Side-chain swaps in a nanobody against a coral Myb/SANT-like protein

A tryptophan, flanked by leucine, isoleucine and several glutamates, marked the largely helical site that a nanobody (VHH) was modelled against. The target was a Myb/SANT-like DNA-binding domain-containing protein from Pocillopora.

Target sequence: MASPAKKVRKANFSPAEISVLTEKFEENMDILQSKFTNSMTNAKKNKIWEEISEAVNAVGVTARSTQEVRDKWKNLQSHAKREFSSFKSEQKKTGGGPAPPNP

Starting nanobody: QLQLVETGGGLVKPGGSLRLSCVVSGFSVGLHFFAWVRQAPGKELEWVSSIFIYDGTSYYEDSVKGRFTISTDNAKNTLYLQMSSLKPEDTAVYYCARVRYGDARAGGGGTHWGQGTQVTVSS

Modelled complex:
Amino acid sequence: MASPAKKVRKANFSPAEISVLTEKFEENMDILQSKFTNSMTNAKKNKIWEEISEAVNAVGVTARSTQEVRDKWKNLQSHAKREFSSFKSEQKKTGGGPAPPNP
Amino acid sequence: QLQLVETGGGLVKPGGSLRLSCVVSGFSVGLHFFAWVRQAPGKELEWVSSIFIYDGTSYYEDSVKGRFTISTDNAKNTLYLQMSSLKPEDTAVYYCARVRYGDARAGGGGTHWGQGTQVTVSS
Repeated sequence: MASPAKKVRKANFSPAEISVLTEKFEENMDILQSKFTNSMTNAKKNKIWEEISEAVNAVGVTARSTQEVRDKWKNLQSHAKREFSSFKSEQKKTGGGPAPPNP
Repeated sequence: QLQLVETGGGLVKPGGSLRLSCVVSGFSVGLHFFAWVRQAPGKELEWVSSIFIYDGTSYYEDSVKGRFTISTDNAKNTLYLQMSSLKPEDTAVYYCARVRYGDARAGGGGTHWGQGTQVTVSS
């Protein structure tokens, strides 16, 4: 519980929430990173973000609004650019990677 | 595209140590769970350890806890498995894999896999 001198703050995103957010973004990168800005494309992006927010909330304990999830993604991308040299080379894949020789 | 490359395997005597490396590249590599998973000849895959690279949150299978340490060097996009007090039953091919959160503590189910590196513990 926060002290009397502070307002209660929502908990930081957990590893589960961040992992799910990242996976869902990756699955939808073609639409979410589209350069088209017309009203129909924006509506598709907004619907996808609502779906991502639902998936994040399914693994979290604190309800997050869709805008909070979108804002968190921007922060995660900025952090990753500073910390990990390979982040900008990422491209969306159409499926999973190769299986090991004998899973 | 996500790529994972393991190195560092080899032959060691019981009680010895090895450090495995896995160089990872691809989409948002710092924002995923990665795991070490091993397979002894003729056996099923066995989860060993997982890490969430972003904050270092890590988990270990009970039989390796205290002997193995998973870690990362984020500047090099590399994760490590430091293995100590090695036993003959640790003999296996060790794979690095990207895993979903739900698989990070249960094993199996990697979405992307490396080629594996052989570890042999023998007198």

All structures and changes in binding were predicted, not measured. Numbering runs sequentially along each chain and follows no antibody scheme. Every swap was made in the binder, and each variant was compared with the parent sequence, meaning the best design up to that point.

(1) R98N, in CDR3, performed about as well as the parent sequence in silico. The arginine had formed a salt bridge with target E26, whereas the shorter, neutral asparagine made no lasting contact, and the binder took a different pose. The bridge may have contributed little, or the new pose may have made up for it. R98 was retained.

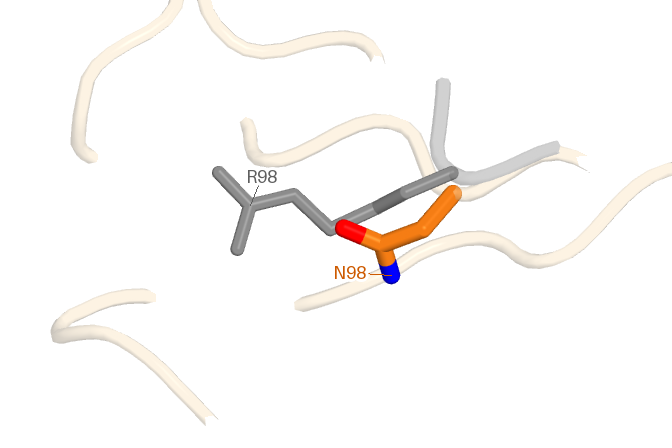
R98N, with the old side chain gray and the new one orange; target residues, blue in close-ups, were too distant to be drawn here. Dashes in these pictures mark polar contacts in a single prediction; only those that persist from model to model count as bonds in the text.

(2) Y54Q, in CDR2, was computed to be strongly unfavorable. The tyrosine had rested against target I18, L76 and H79, and with glutamine the binder could not be placed reliably. A polar amide was probably a poor partner for this mostly nonpolar patch.

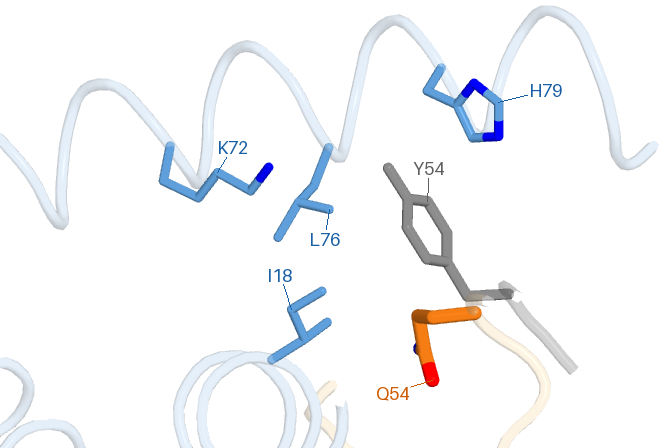
Y54Q laid onto the parent's pose, with target I18, K72, L76 and H79.

(3) With D55T, in CDR2, the modelled interaction became much weaker. The aspartate had only grazed target P15, yet the variant had no well-defined binding mode. So slight a contact did not explain the loss, although a β-branched threonine might have distorted the loop.

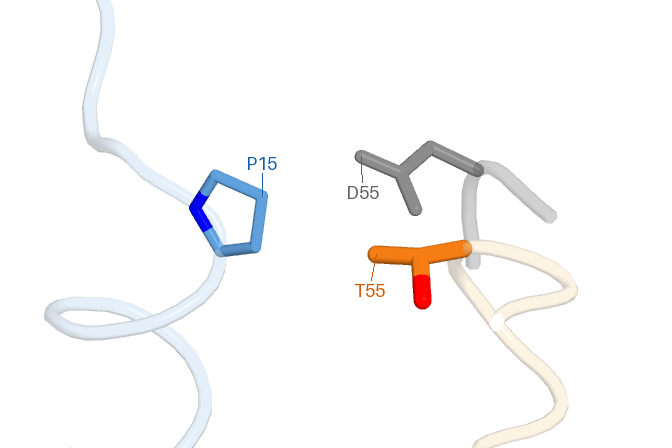
D55T beside target P15.

(4) F33G, in CDR1, underperformed by a wide margin in silico. The phenyl ring had covered target P15 and S19, and without it the binder's placement became uncertain. Aromatic rings stack well on proline, while glycine offers no such surface and also loosens the backbone.

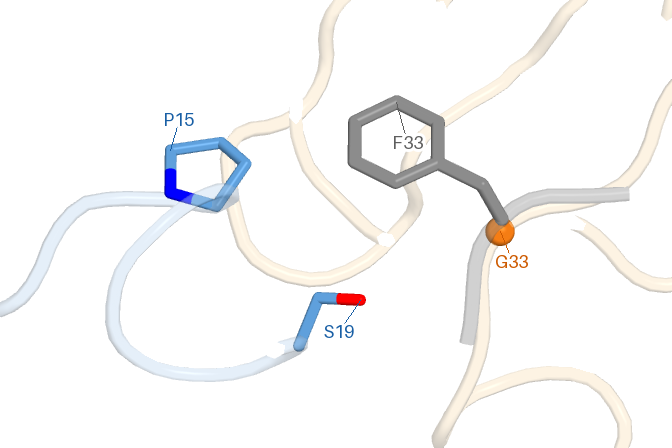
F33G laid onto the parent's pose, with target P15 and S19.

(5) F33D, at the same position, was computed to be highly unfavorable. No dependable complex was predicted once the ring on target P15 and S19 gave way to a carboxylate, which is costly to bury. Together with the glycine result, this suggested a need for nonpolar bulk.

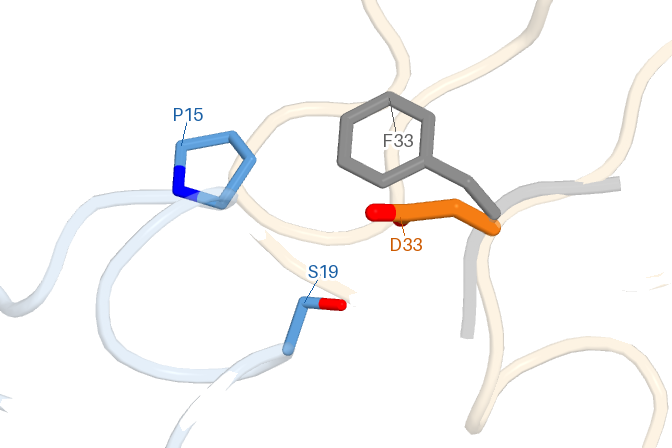
F33D laid onto the parent's pose, with target P15 and S19.

(6) F52L, in CDR2, made the modelled interaction much weaker. The phenylalanine had lain against target P15 and I18, and the leucine variant found no convincing pose. Because leucine is also hydrophobic, the ring's size or flat shape probably mattered.

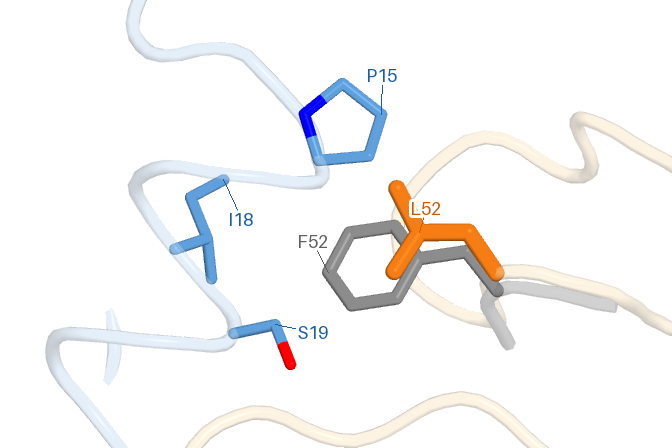
F52L laid onto the parent's pose, with target P15, I18 and S19.

(7) V99R, in CDR3, underperformed in silico. The valine had made only glancing contact with target E23. Although arginine can pair with glutamate, the prediction was too uncertain to show any pairing. The compact valine may have served mainly to support its own loop.

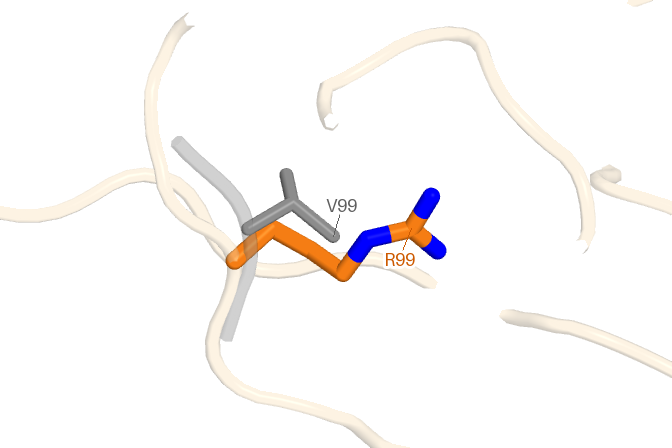
V99R, with no target residue near enough to be drawn.

(8) G26H, in CDR1, was computed to be unfavorable. The glycine had just brushed target S86 and E90, and histidine left the docking unresolved. The loop may have lacked room for a ring, or needed backbone angles that glycine adopts most easily.

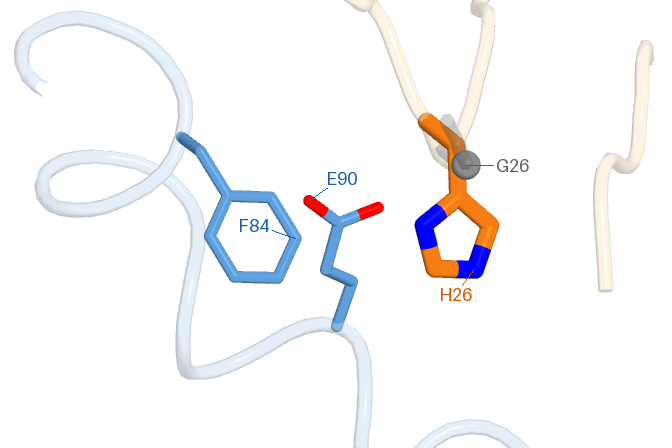
G26H with target F84 and E90.

(9) With S28F, in CDR1, the modelled interaction grew stronger. The serine had scarcely reached target T22, W73 and F87, whereas phenylalanine packed against target T22, F25, E26, M29 and W73. The pose shifted: binder H32 gained a hydrogen bond to target E26, and binder F27 gave up target F25, E26 and W73. The new ring apparently filled this aromatic patch better than its neighbor had. S28F was carried forward.

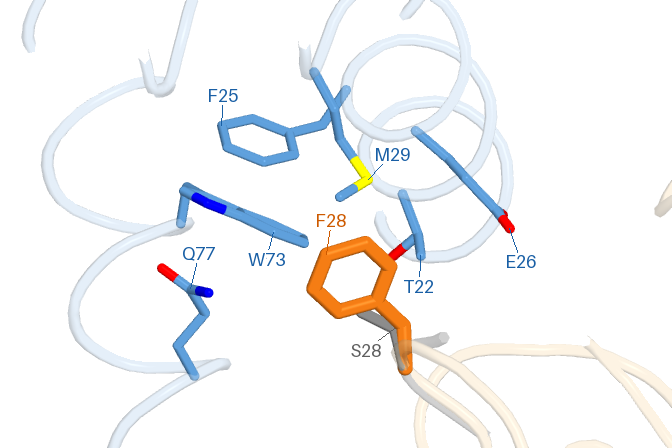
S28F in the new pose, with target T22, F25, E26, M29, W73 and Q77.

(10) Y54A, in CDR2, underperformed badly in silico. With the tyrosine removed from target I18, L76 and H79, no reliable pose remained. A methyl group is nonpolar but was presumably too small to reach that surface.

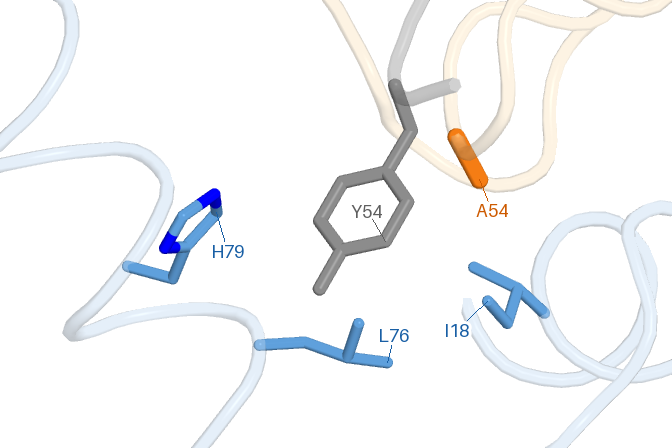
Y54A laid onto the parent's pose, with target I18, L76 and H79.

(11) H32Y, in CDR1, was computed to be unfavorable. The histidine had touched target T22 and E23 and hydrogen-bonded to target E26, and of these the tyrosine kept only T22. In the shifted pose, binder F28 traded target T22, F25 and E26 for F87, while binder V29 picked up target E26 and M29. The larger ring seemed to cost both a polar bond and the fit of nearby residues.

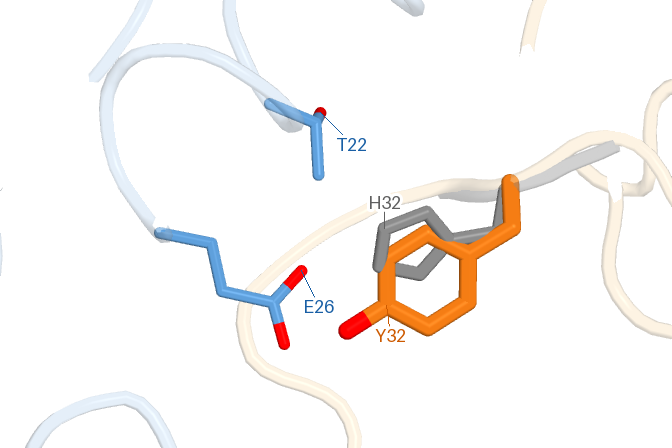
H32Y in the new pose, with target T22 and E26.

(12) F52H, in CDR2, greatly weakened the modelled interaction. In the parent sequence the phenylalanine covered target P15, I18 and S19, but the histidine variant could not be docked with confidence. Read alongside F52L, this implied that the position needed a side chain that was both aromatic and nonpolar.

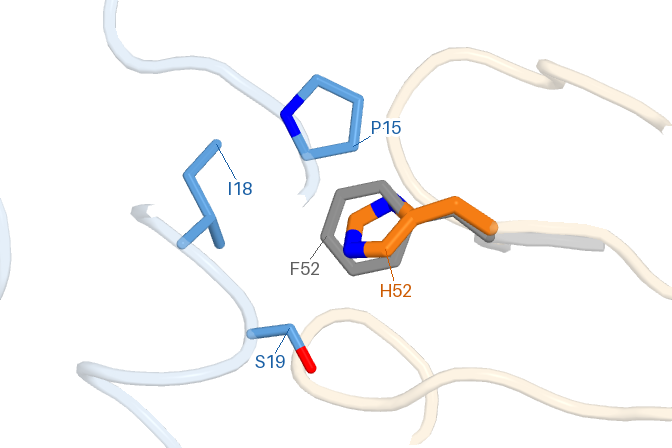
F52H laid onto the parent's pose, with target P15, I18 and S19.

(13) F28G in CDR1 and G107A in CDR3 were together computed to be strongly unfavorable. Binder F28 had occupied the patch around target W73, binder G107 had made no persistent contact, and the variant's placement was uncertain. Loss of the ring was the likelier cause, though neither swap was tested alone.

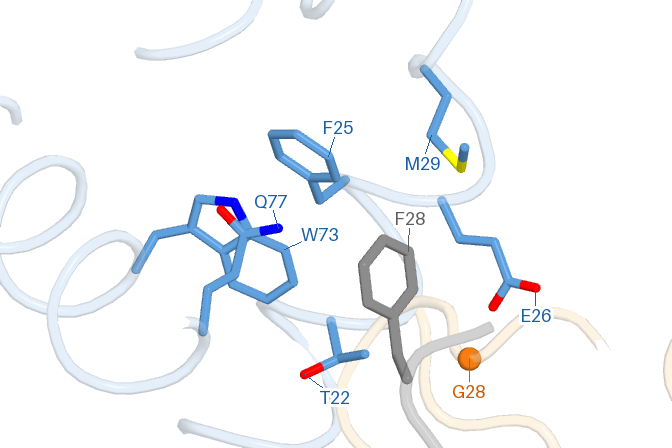
F28G laid onto the parent's pose, with target T22, F25, E26, M29, W73 and Q77.

(14) F34Y, in CDR1, outperformed the parent sequence in silico. Neither ring made steady contact with the target, but binder L31 gained a backbone hydrogen bond to target T22. The added hydroxyl may have acted indirectly, by adjusting how the loop sat. F34Y joined S28F in the parent sequence.

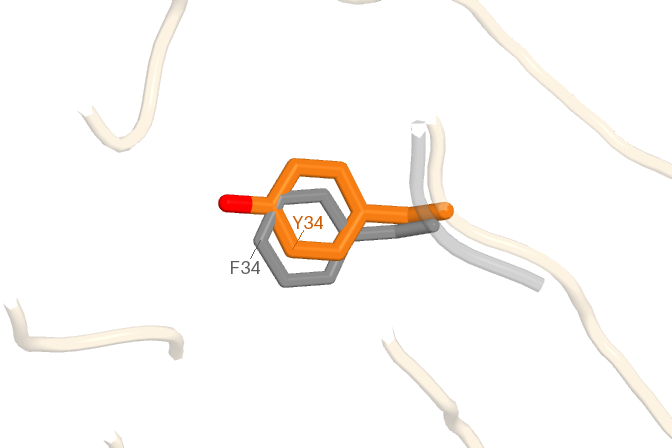
F34Y, with no target residue near enough to be drawn.

(15) With F28Y, in CDR1, the modelled interaction got weaker. The tyrosine kept target T22, F25 and W73 and added a hydrogen bond to target Q33, but lost the packing on target E26 and M29. The new bond apparently did not repay the poorer fit.

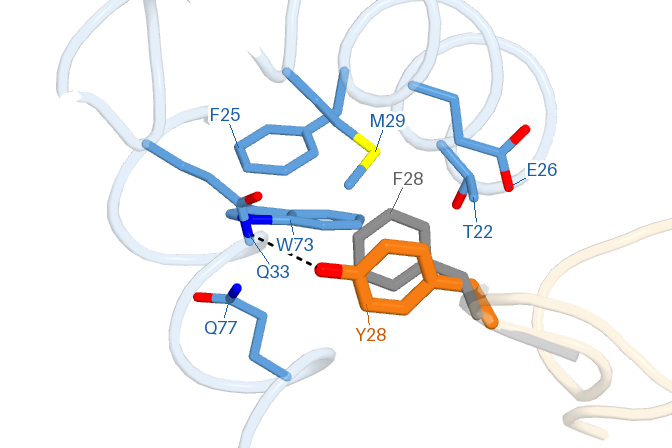
F28Y with target T22, F25, E26, M29, Q33, W73 and Q77.

(16) L31F in CDR1, combined with Y54F in CDR2, underperformed in silico. The pose shifted, and binder F31 reached target I18 and A80 but lost both target W73 and the backbone hydrogen bond to target T22. Binder F54 kept target L76 and H79 while losing I18. The bulkier residue at 31 may have displaced CDR1, but the two effects could not be separated.

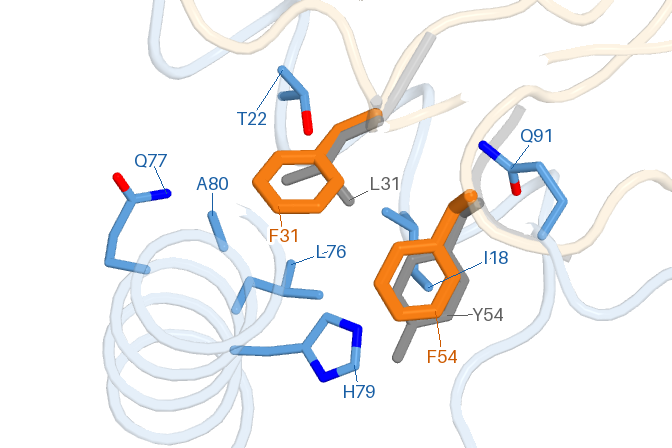
L31F and Y54F in the new pose, with target residues including I18, T22, L76, H79 and A80.

(17) I53M and Y54L, both in CDR2, were together computed to be strongly favorable. In the parent sequence the isoleucine had no stable contact, whereas methionine reached target F84. Leucine gave up the tyrosine's contacts with target I18 and L76, kept target H79 and also met F84. Elsewhere, binder F27 gained target K88 and Q91, and binder F28 gained target Q77. Two flexible nonpolar side chains plausibly fitted well around the target's phenyl ring, though neither could be credited alone. Both were carried forward.

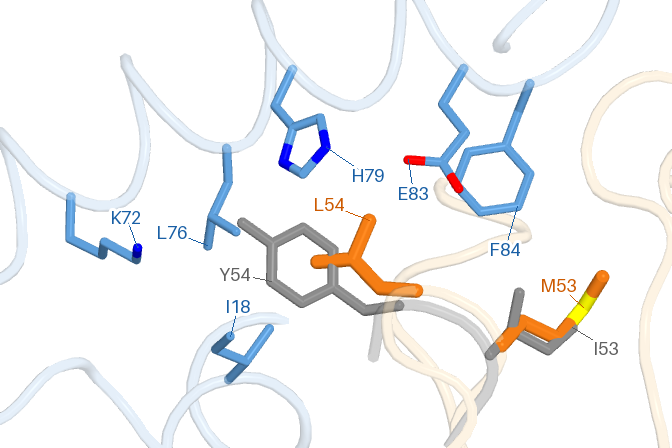
I53M and Y54L with target I18, K72, L76, H79, E83 and F84.

(18) G30H in CDR1, with T57Y in CDR2, made the modelled interaction far weaker. The glycine had lightly touched target F84, and histidine found no steady partner. The tyrosine lay on target P15, as the threonine had. The pose shifted, and binder F27 lost target K88, S89 and E90. Added bulk at either position may have pushed the binder away from that target loop.

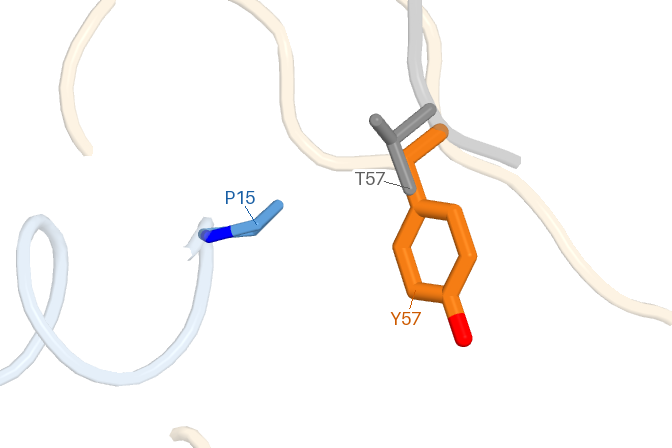
T57Y beside target P15.

The best design overall was variant 17, which carried S28F, F34Y, I53M and Y54L. It far outperformed the starting nanobody in silico, and its interface was predicted with confidence.

Final sequence: QLQLVETGGGLVKPGGSLRLSCVVSGFFVGLHFYAWVRQAPGKELEWVSSIFMLDGTSYYEDSVKGRFTISTDNAKNTLYLQMSSLKPEDTAVYYCARVRYGDARAGGGGTHWGQGTQVTVSS

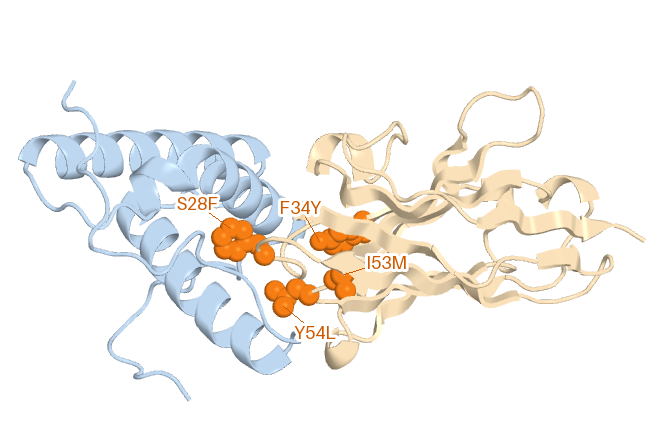
The final complex, with the target pale blue, the binder pale orange and the side chains that differ from the start as orange spheres.

The predictions favored a binder whose CDR1 and CDR2 presented closely fitted nonpolar side chains. In CDR1, this meant phenylalanine at 28 against target F25, M29 and W73, leucine at 31 against target T22, W73 and L76, and phenylalanine at 27 along the target loop from K88 to Q91. Binder positions 33 and 52 did best with phenyl rings on target P15, and positions 53 and 54 with methionine and leucine, as a pair, on target F84. Tyrosine was preferred at 34 despite having no direct contact.

The target's acidic stretch of E23, E26 and E27 was met by binder H32, R98 and R100. Histidine was favored over tyrosine at 32, while R98 appeared replaceable in the starting design. The predictions argued against small or polar residues at 33 and 54, leucine or histidine at 52, and an added hydroxyl at 28. They also favored leaving binder G26, D55 and V99 in place, however slight their contacts, and avoiding added bulk at 30 and 57 together.